The target is an EthD domain-containing protein from Actinomycetes, and the sequence shown may be just one domain of it. The site is a helix with neighbouring loops and a strand, mixing greasy and charged side chains.

Target sequence: MAKGILLVESHPSSPERDAEFNEWYETVHMPEVLALDGFVSARRFRPVRPGEPYVAVYDIEADDVTAAAKGVFAAAKSGGFNMSDSMQFDPPPAMRILELTAEQSAP

The binder is an antibody Fv with a heavy chain (HC) and a light chain (LC), each numbered sequentially.

Starting design: VH: QVQLVQSGAEVKKPGASVKVSCKASGYTYPNVIYHWVRQAPGQGLEWMGETNVLYGILTYNEKFKGKATMTRDTSTSTAYMELSSLRSEDTAVYYCTIVFPKPVREEYWGQGTLVTVSS VL: DIVMTQTPLSLSVTPGQPASISCRSSQSLLDSYGYNTLEWYLQKPGQSPKLLIYKVSNRYSGVPDRFSGSGSGTDFTLKISRVEAEDVGVYYCFQDNLDSGTFGQGTKLEIK

The two are predicted to dock like this:
Amino acid sequence: MAKGILLVESHPSSPERDAEFNEWYETVHMPEVLALDGFVSARRFRPVRPGEPYVAVYDIEADDVTAAAKGVFAAAKSGGFNMSDSMQFDPPPAMRILELTAEQSAP
Amino acid sequence: QVQLVQSGAEVKKPGASVKVSCKASGYTYPNVIYHWVRQAPGQGLEWMGETNVLYGILTYNEKFKGKATMTRDTSTSTAYMELSSLRSEDTAVYYCTIVFPKPVREEYWGQGTLVTVSS
Amino acid sequence: DIVMTQTPLSLSVTPGQPASISCRSSQSLLDSYGYNTLEWYLQKPGQSPKLLIYKVSNRYSGVPDRFSGSGSGTDFTLKISRVEAEDVGVYYCFQDNLDSGTFGQGTKLEIK
Repeated sequence: MAKGILLVESHPSSPERDAEFNEWYETVHMPEVLALDGFVSARRFRPVRPGEPYVAVYDIEADDVTAAAKGVFAAAKSGGFNMSDSMQFDPPPAMRILELTAEQSAP
Repeated sequence: QVQLVQSGAEVKKPGASVKVSCKASGYTYPNVIYHWVRQAPGQGLEWMGETNVLYGILTYNEKFKGKATMTRDTSTSTAYMELSSLRSEDTAVYYCTIVFPKPVREEYWGQGTLVTVSS
Repeated sequence: DIVMTQTPLSLSVTPGQPASISCRSSQSLLDSYGYNTLEWYLQKPGQSPKLLIYKVSNRYSGVPDRFSGSGSGTDFTLKISRVEAEDVGVYYCFQDNLDSGTFGQGTKLEIK
């Protein structure tokens, strides 16, 4: 069982839709992603600098981290997500799949 | 309603390139998936590739990697398929499709663009 | 690469009689996330293809209920309970996973 993350950077479609975007993301989208096999938890972050994206970090535990992360694309393509046009799609959200290589905790 | 209008028929010589356009209208969501499909005369359908606009992902049929290039212009809602190094075997009708995955699946097909490659 | 094999390749049916088309994939279409990607299309003479069935058994909007899809894993079937003259054309199965899409060879349906 390997560990990794799917890191997603996204923006609201406009400043006026920021509240709608965050409400949808946190109450609809995150739970739907976490229902996929291999997804175990998630954290979401607001940018501190204006104009920077929101970041979602989805923790993955699976034999194949990349295959598990790609389940998001499969689910979206088959209509498994209730997507919102309050999220900017041009440019599309930036996504990175990363494998865990080290982990430490502060004393 | 949603309409897909493709560029007109093309006649090309072997070795040339062609760029087929597919303009979508009648929708406001950028949240779409484009597919390109070709059909040689008297033959079945052949999938060429897709553009997943949701995540900015391009997926090509391995047969067409290095030969086909899919692009899009979001400001005009136009998808493009460019084929290089054309051969007579590339003579076909080229279709674009657009898929809206939610809330209920909607799918639309362009009228097709005939590309004829002859010497 | 997933290969999609349709049988029969040609059908001639008396109006009002049922028709059945099989599609077999070279590997299971049920992905590890529980999604099946199997679709059925009809291309009527001189027209662009049109979606009939998606996700194995869901009828696309406007498709009559005489069309039904079934199957799982590697074996899938499209059934027409009573063939009508408007059903003439070529039927294709299609799979669409993350790595590739593949059409079957097509099944031509004609009225006897």

All structures here, and all verdicts on whether binding rises, falls or holds, come from computation rather than measurement. Each variant is built on and compared with the current lead, initially the starting design. Residues labelled HC or LC are the antibody's; all others are the target's.

## Variant 1: HC 55 and 56

HC p.Tyr55Arg+p.Gly56Tyr replaces a ring lying against Phe73, Ala76 and Met95 and a glycine grazing Pro92. Computed binding holds steady, so the lead stays. The pose shifts: HC Arg55 only brushes Pro92 and Pro93, while HC Tyr56 finds Ile97. New packing may offset what is lost.

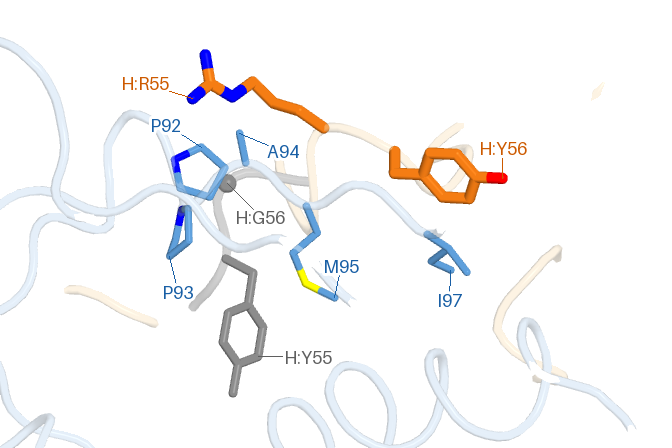
HC p.Tyr55Arg+p.Gly56Tyr near Pro92, Pro93, Met95 and Ile97, with the old binder overlaid on the new pose; old side chains are gray, new ones orange and target residues blue. Each close-up shows one of several predicted models, with close polar atoms joined by dashes; the text counts only contacts that most of the models share.

## Variant 2: LC 31 and 98

In LC p.Asp31Asn+p.Leu98Ser, the aspartate has no steady partner, while the leucine rests on Lys70, Phe73 and Ala74. Computed binding goes down. The complex cannot be modelled reliably, so any cause is speculative, though serine offers much less greasy surface than leucine.

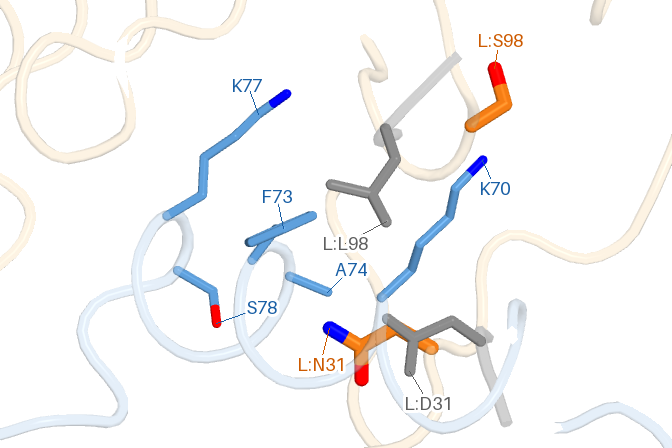
LC p.Asp31Asn+p.Leu98Ser overlaid on the earlier pose, near Lys70, Phe73 and Ala74.

## Variant 3: LC 32 and 33

LC p.Ser32Leu+p.Tyr33Phe changes a serine grazing Asp37 and a tyrosine that touches Asp37, Ala67, Ala68 and Gly71, hydrogen-bonding to the Ala68 backbone. The pair sends computed binding down. Again the pose is uncertain, and contacts cannot say which swap is responsible.

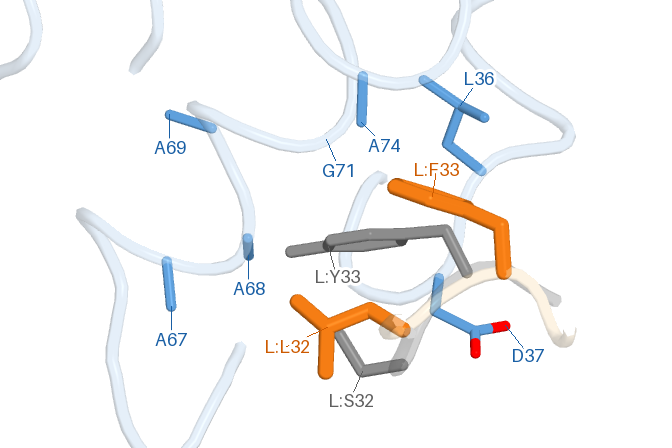
LC p.Ser32Leu+p.Tyr33Phe near Asp37, Ala67, Ala68 and Gly71.

## Variant 4: HC 52 and 101

HC p.Asn52Phe+p.Pro101Ala replaces an asparagine with no lasting contact and a proline skimming Ala76, Lys77 and Gly79. Computed binding goes up, and this becomes the current lead.

HC Phe52 covers Phe73, Ala76 and Lys77, and HC Ala101 settles against Lys77. Nearby, HC Asn31 gains a hydrogen bond to the Ala76 backbone and touches Met83. Lysine's long hydrocarbon stem welcomes nonpolar neighbours, so better burial of the helix plausibly helps, though the swaps share the credit.

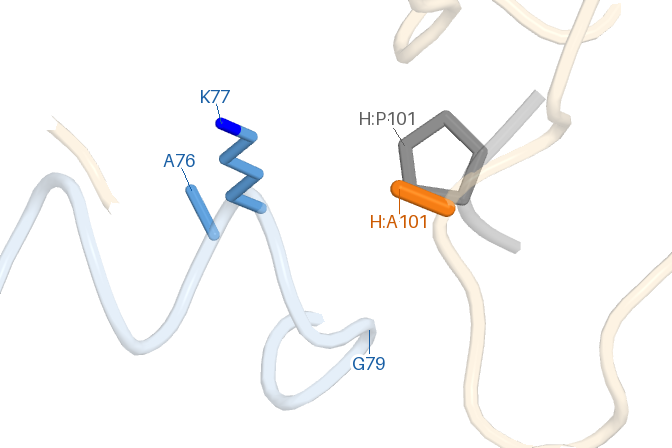
HC p.Pro101Ala beside Ala76, Lys77 and Gly79.

## Variant 5: HC 31 and LC 98

HC p.Asn31Gln + LC p.Leu98Trp enlarges both that asparagine and the leucine on Phe73 and Ala74. Computed binding falls. HC Gln31 keeps Met83 but loses the backbone hydrogen bond, perhaps because it is too long. LC Trp98 trades Ala74 for Lys70.

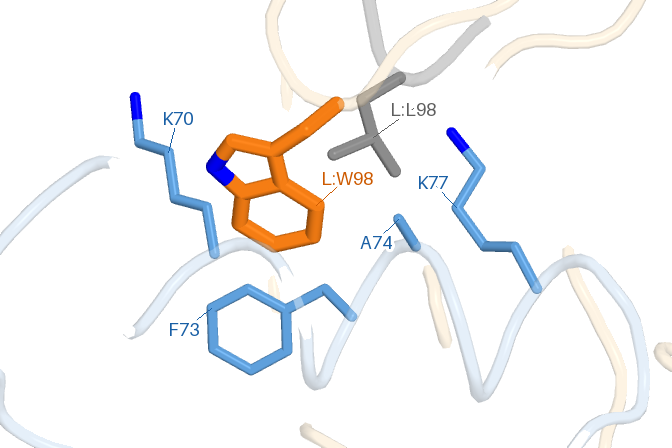
LC p.Leu98Trp near Lys70, Phe73, Ala74 and Lys77.

## Variant 6: HC 102 and LC 35

HC p.Lys102Leu + LC p.Tyr35His alters a lysine grazing Gly79 and a tyrosine against Ala75 and Ser78. Computed binding is essentially unchanged, and neither swap is kept. HC Leu102 only skims Ser78 and Gly79, and LC His35 has no steady partner. Both positions appear peripheral, although small packing gains elsewhere could mask a loss.

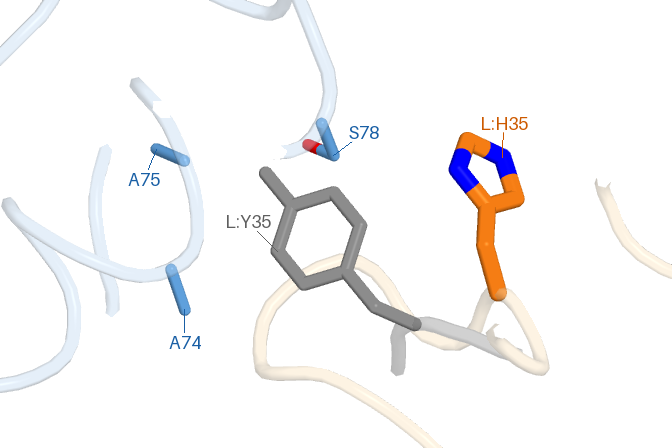
LC p.Tyr35His near Ala74, Ala75 and Ser78.

## Variant 7: HC 52, LC 35 and 98

HC p.Phe52His + LC p.Tyr35Asp+p.Leu98Phe changes the ring on Phe73, Ala76 and Lys77, the tyrosine on Ala75 and Ser78, and the leucine on Phe73 and Ala74. Down goes computed binding. HC His52 and LC Phe98 both lose Phe73, and LC Asp35 finds no partner. Uncovering that hydrophobic ring is a likely cost.

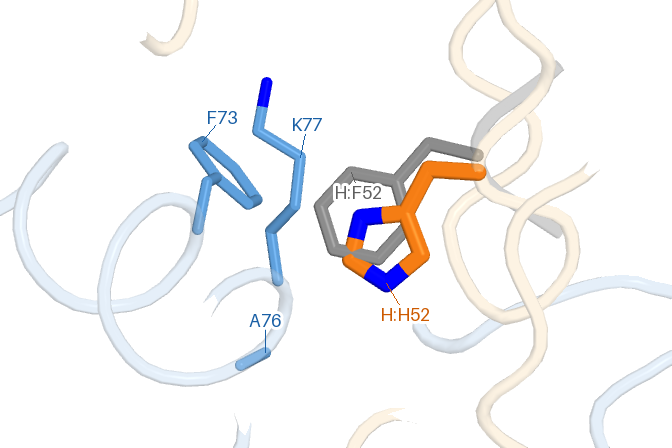
HC p.Phe52His beside Phe73, Ala76 and Lys77.

## Variant 8: HC 54, LC 33 and 35

HC p.Leu54Ile + LC p.Tyr33Phe+p.Tyr35Phe reshapes a leucine on Met83 and Phe89 and removes the hydroxyls from tyrosines touching Gly71 (LC 33) and Ala75 and Ser78 (LC 35). Computed binding rises, and all three swaps enter the lead. HC Ile54 and LC Phe33 keep the same partners, while LC Phe35 loses steady contact, so the contacts do not explain the gain.

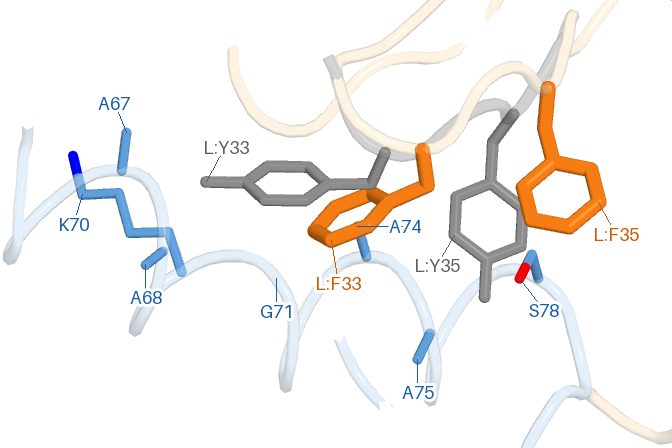
LC p.Tyr33Phe+p.Tyr35Phe near Gly71, Ala75 and Ser78.

## Variant 9: HC 29, LC 96 and 98

HC p.Tyr29Gln + LC p.Asp96Gly+p.Leu98Met replaces a tyrosine that touches Met83 and hydrogen-bonds to the Phe81 backbone, an aspartate salt-bridged to Lys77, and the leucine on Phe73 and Ala74. Computed binding goes down sharply.

LC Met98 preserves the leucine's contacts, but HC Gln29 and LC Gly96 hold nothing, and HC Pro30 slips off Met83, Ser84 and Asp85. Losing a charge partner and the grip on this loop together probably explains the drop.

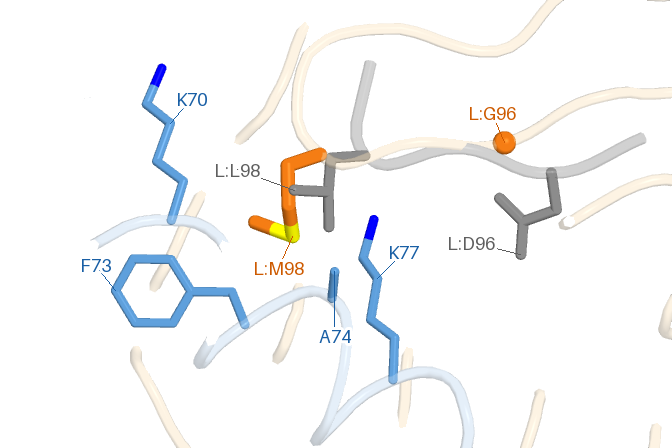
LC p.Asp96Gly+p.Leu98Met near Phe73, Ala74 and Lys77.

## Variant 10: LC 32, 33 and 55

LC p.Ser32Asp+p.Phe33Trp+p.Lys55Ser changes a serine grazing Asp37, the ring on Gly71, and a lysine hydrogen-bonded to the Ser78 backbone. Computed binding stays level, leaving the lead in place. LC Trp33 spreads over Lys70, Gly71 and Ala74 and hydrogen-bonds to the Ala67 backbone, while LC Asp32 and LC Ser55 lack partners. Gains and losses may cancel.

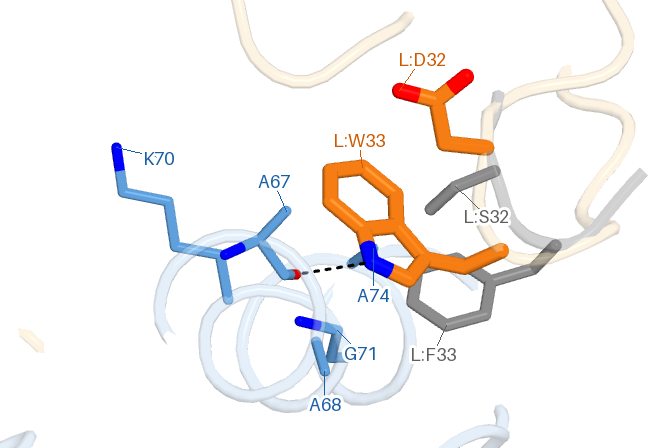
LC p.Ser32Asp+p.Phe33Trp near Ala67, Lys70, Gly71 and Ala74.

## Variant 11: HC 52 and 55

HC p.Phe52Ile+p.Tyr55His swaps both rings covering Phe73 and Ala76; the first also touches Lys77, the second Met95. The result is a steep fall in computed binding. HC Ile52 retains only Lys77, and HC His55 touches Val72, Phe73 and Met95. Neither reaches Ala76, suggesting that these smaller side chains cover the helix poorly.

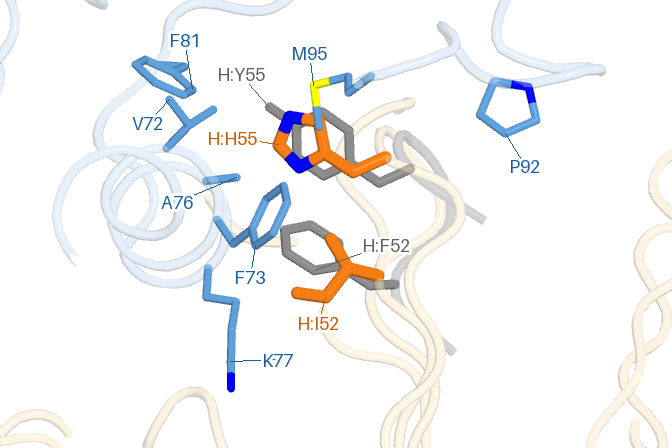
HC p.Phe52Ile+p.Tyr55His near Val72, Phe73, Ala76, Lys77 and Met95.

## Variant 12: HC 28 and 55

HC p.Thr28Val+p.Tyr55Phe removes hydroxyls from a threonine brushing Asp85 and the tyrosine on Phe73, Ala76 and Met95. Computed binding goes down. HC Phe55 keeps its partners, but HC Val28 has none, HC Tyr29 loses its hydrogen bond, and HC Pro30 leaves Met83 and Ser84. The cost may lie in this loosened loop, whichever swap causes it.

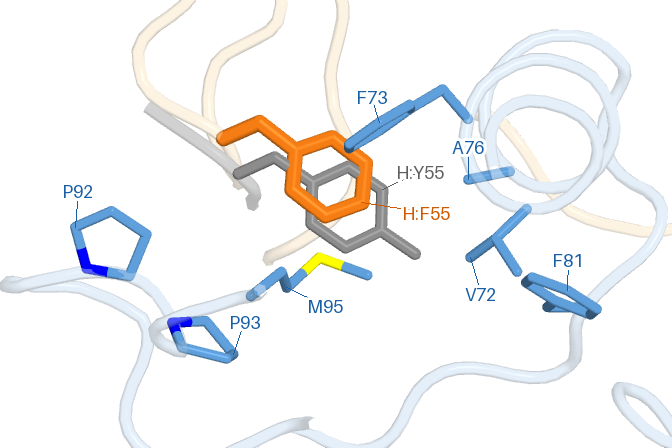
HC p.Tyr55Phe near Phe73, Ala76 and Met95.

## Variant 13: HC 30, 101 and 103

HC p.Pro30Gly+p.Ala101Gly+p.Pro103Glu replaces a proline against Met83, Ser84, Asp85 and Phe89, the alanine on Lys77, and a proline grazing Gly79. Computed binding drops heavily. The glycines make only glancing contact, HC Glu103 has no steady partner, and HC Tyr29 and HC Asn31 lose their hydrogen bonds. HC Lys102 gains contacts, but these apparently cannot offset lost packing and probably floppier loops.

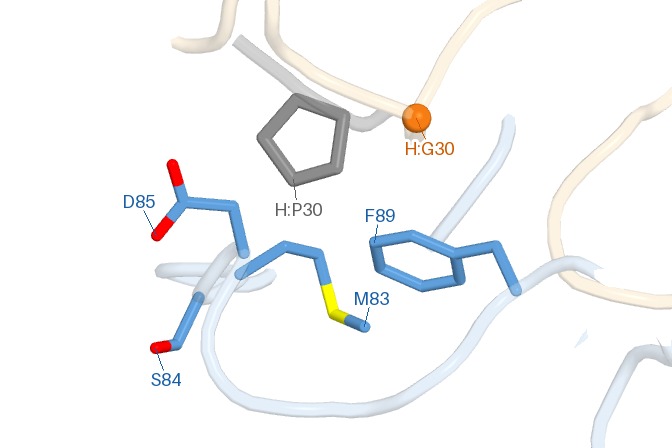
HC p.Pro30Gly near Met83, Ser84, Asp85 and Phe89.

## Variant 14: HC 33 and LC 33

HC p.Ile33Leu + LC p.Phe33Tyr changes an isoleucine against Lys77 and returns the ring on Gly71 to its starting identity. Computed binding goes up, making this the current lead. HC Leu33 still touches Lys77, and LC Tyr33 now lies against Lys70. A closer fit to the lysines is possible, but the contacts give no clear explanation.

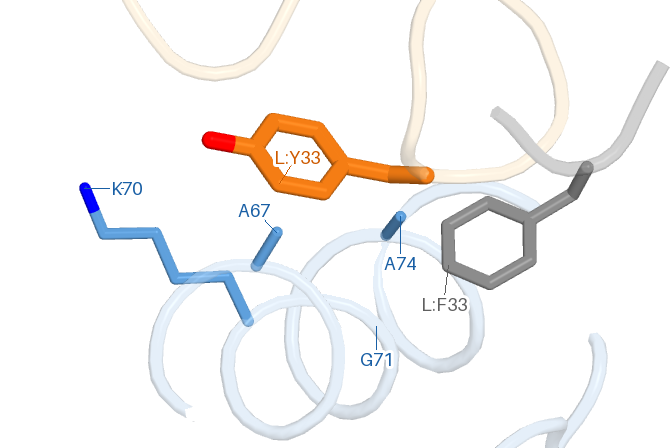
LC p.Phe33Tyr near Lys70 and Gly71, with the old binder overlaid on the new pose.

## Variant 15: HC 31 and 101

HC p.Asn31Val+p.Ala101Val replaces the asparagine that touches Met83 and bonds to the Ala76 backbone, along with the alanine on Lys77. Computed binding goes down by a wide margin. HC Val31 loses both contacts, HC Val101 merely skims the target, and neighbouring residues let go of Met83 and Ser78. Valine's side chain cannot hydrogen-bond, and its branching may fit badly at HC 101.

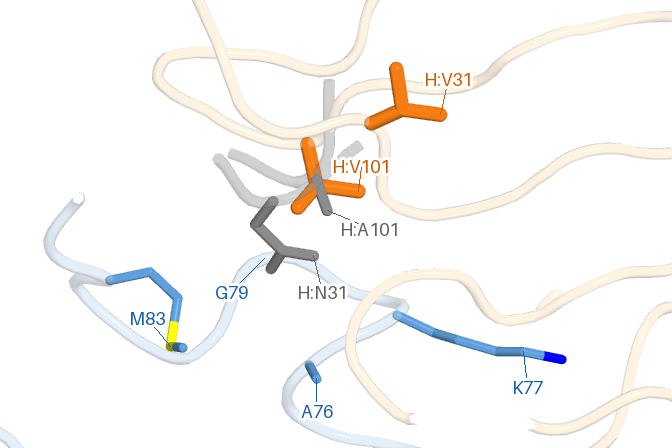
HC p.Asn31Val+p.Ala101Val near Ala76, Lys77, Gly79 and Met83.

## What the target wants

Variant 14 is the overall best, with computed binding far above the start and a confidently predicted interface. It carries HC p.Ile33Leu+p.Asn52Phe+p.Leu54Ile+p.Pro101Ala + LC p.Tyr35Phe.

Final design: VH: QVQLVQSGAEVKKPGASVKVSCKASGYTYPNVLYHWVRQAPGQGLEWMGETFVIYGILTYNEKFKGKATMTRDTSTSTAYMELSSLRSEDTAVYYCTIVFAKPVREEYWGQGTLVTVSS VL: DIVMTQTPLSLSVTPGQPASISCRSSQSLLDSYGFNTLEWYLQKPGQSPKLLIYKVSNRYSGVPDRFSGSGSGTDFTLKISRVEAEDVGVYYCFQDNLDSGTFGQGTKLEIK

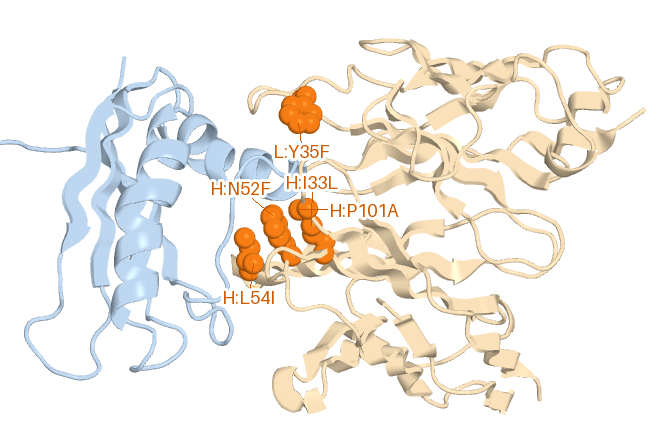
The whole final complex, with the target pale blue, the binder pale orange and side chains that differ from the start as orange spheres.

Because swaps came in groups, preferences at single positions remain inferences. The predictions favor surrounding Lys77 with acidic partners, HC Glu50 and LC Asp96, and nonpolar ones, HC Leu33, HC Phe52 and a small HC Ala101. They favor hydrophobic cover for Phe73 from HC Phe52, HC Tyr55, HC Ile57 and LC Leu98.

Beside the helix, the favored design sets rigid HC Pro30 and aliphatic HC Ile54 against Met83 and Phe89. Short, polar HC Asn31 hydrogen-bonds to the Ala76 backbone, and framework HC Thr74 to Asp90. HC 102 and LC 35 appear more forgiving.

The predictions argue against shrinking the ring at HC 52, removing the hydrogen bond at HC 31 or the charge at LC 96, and putting glycine where HC Pro30 and HC Ala101 meet the target.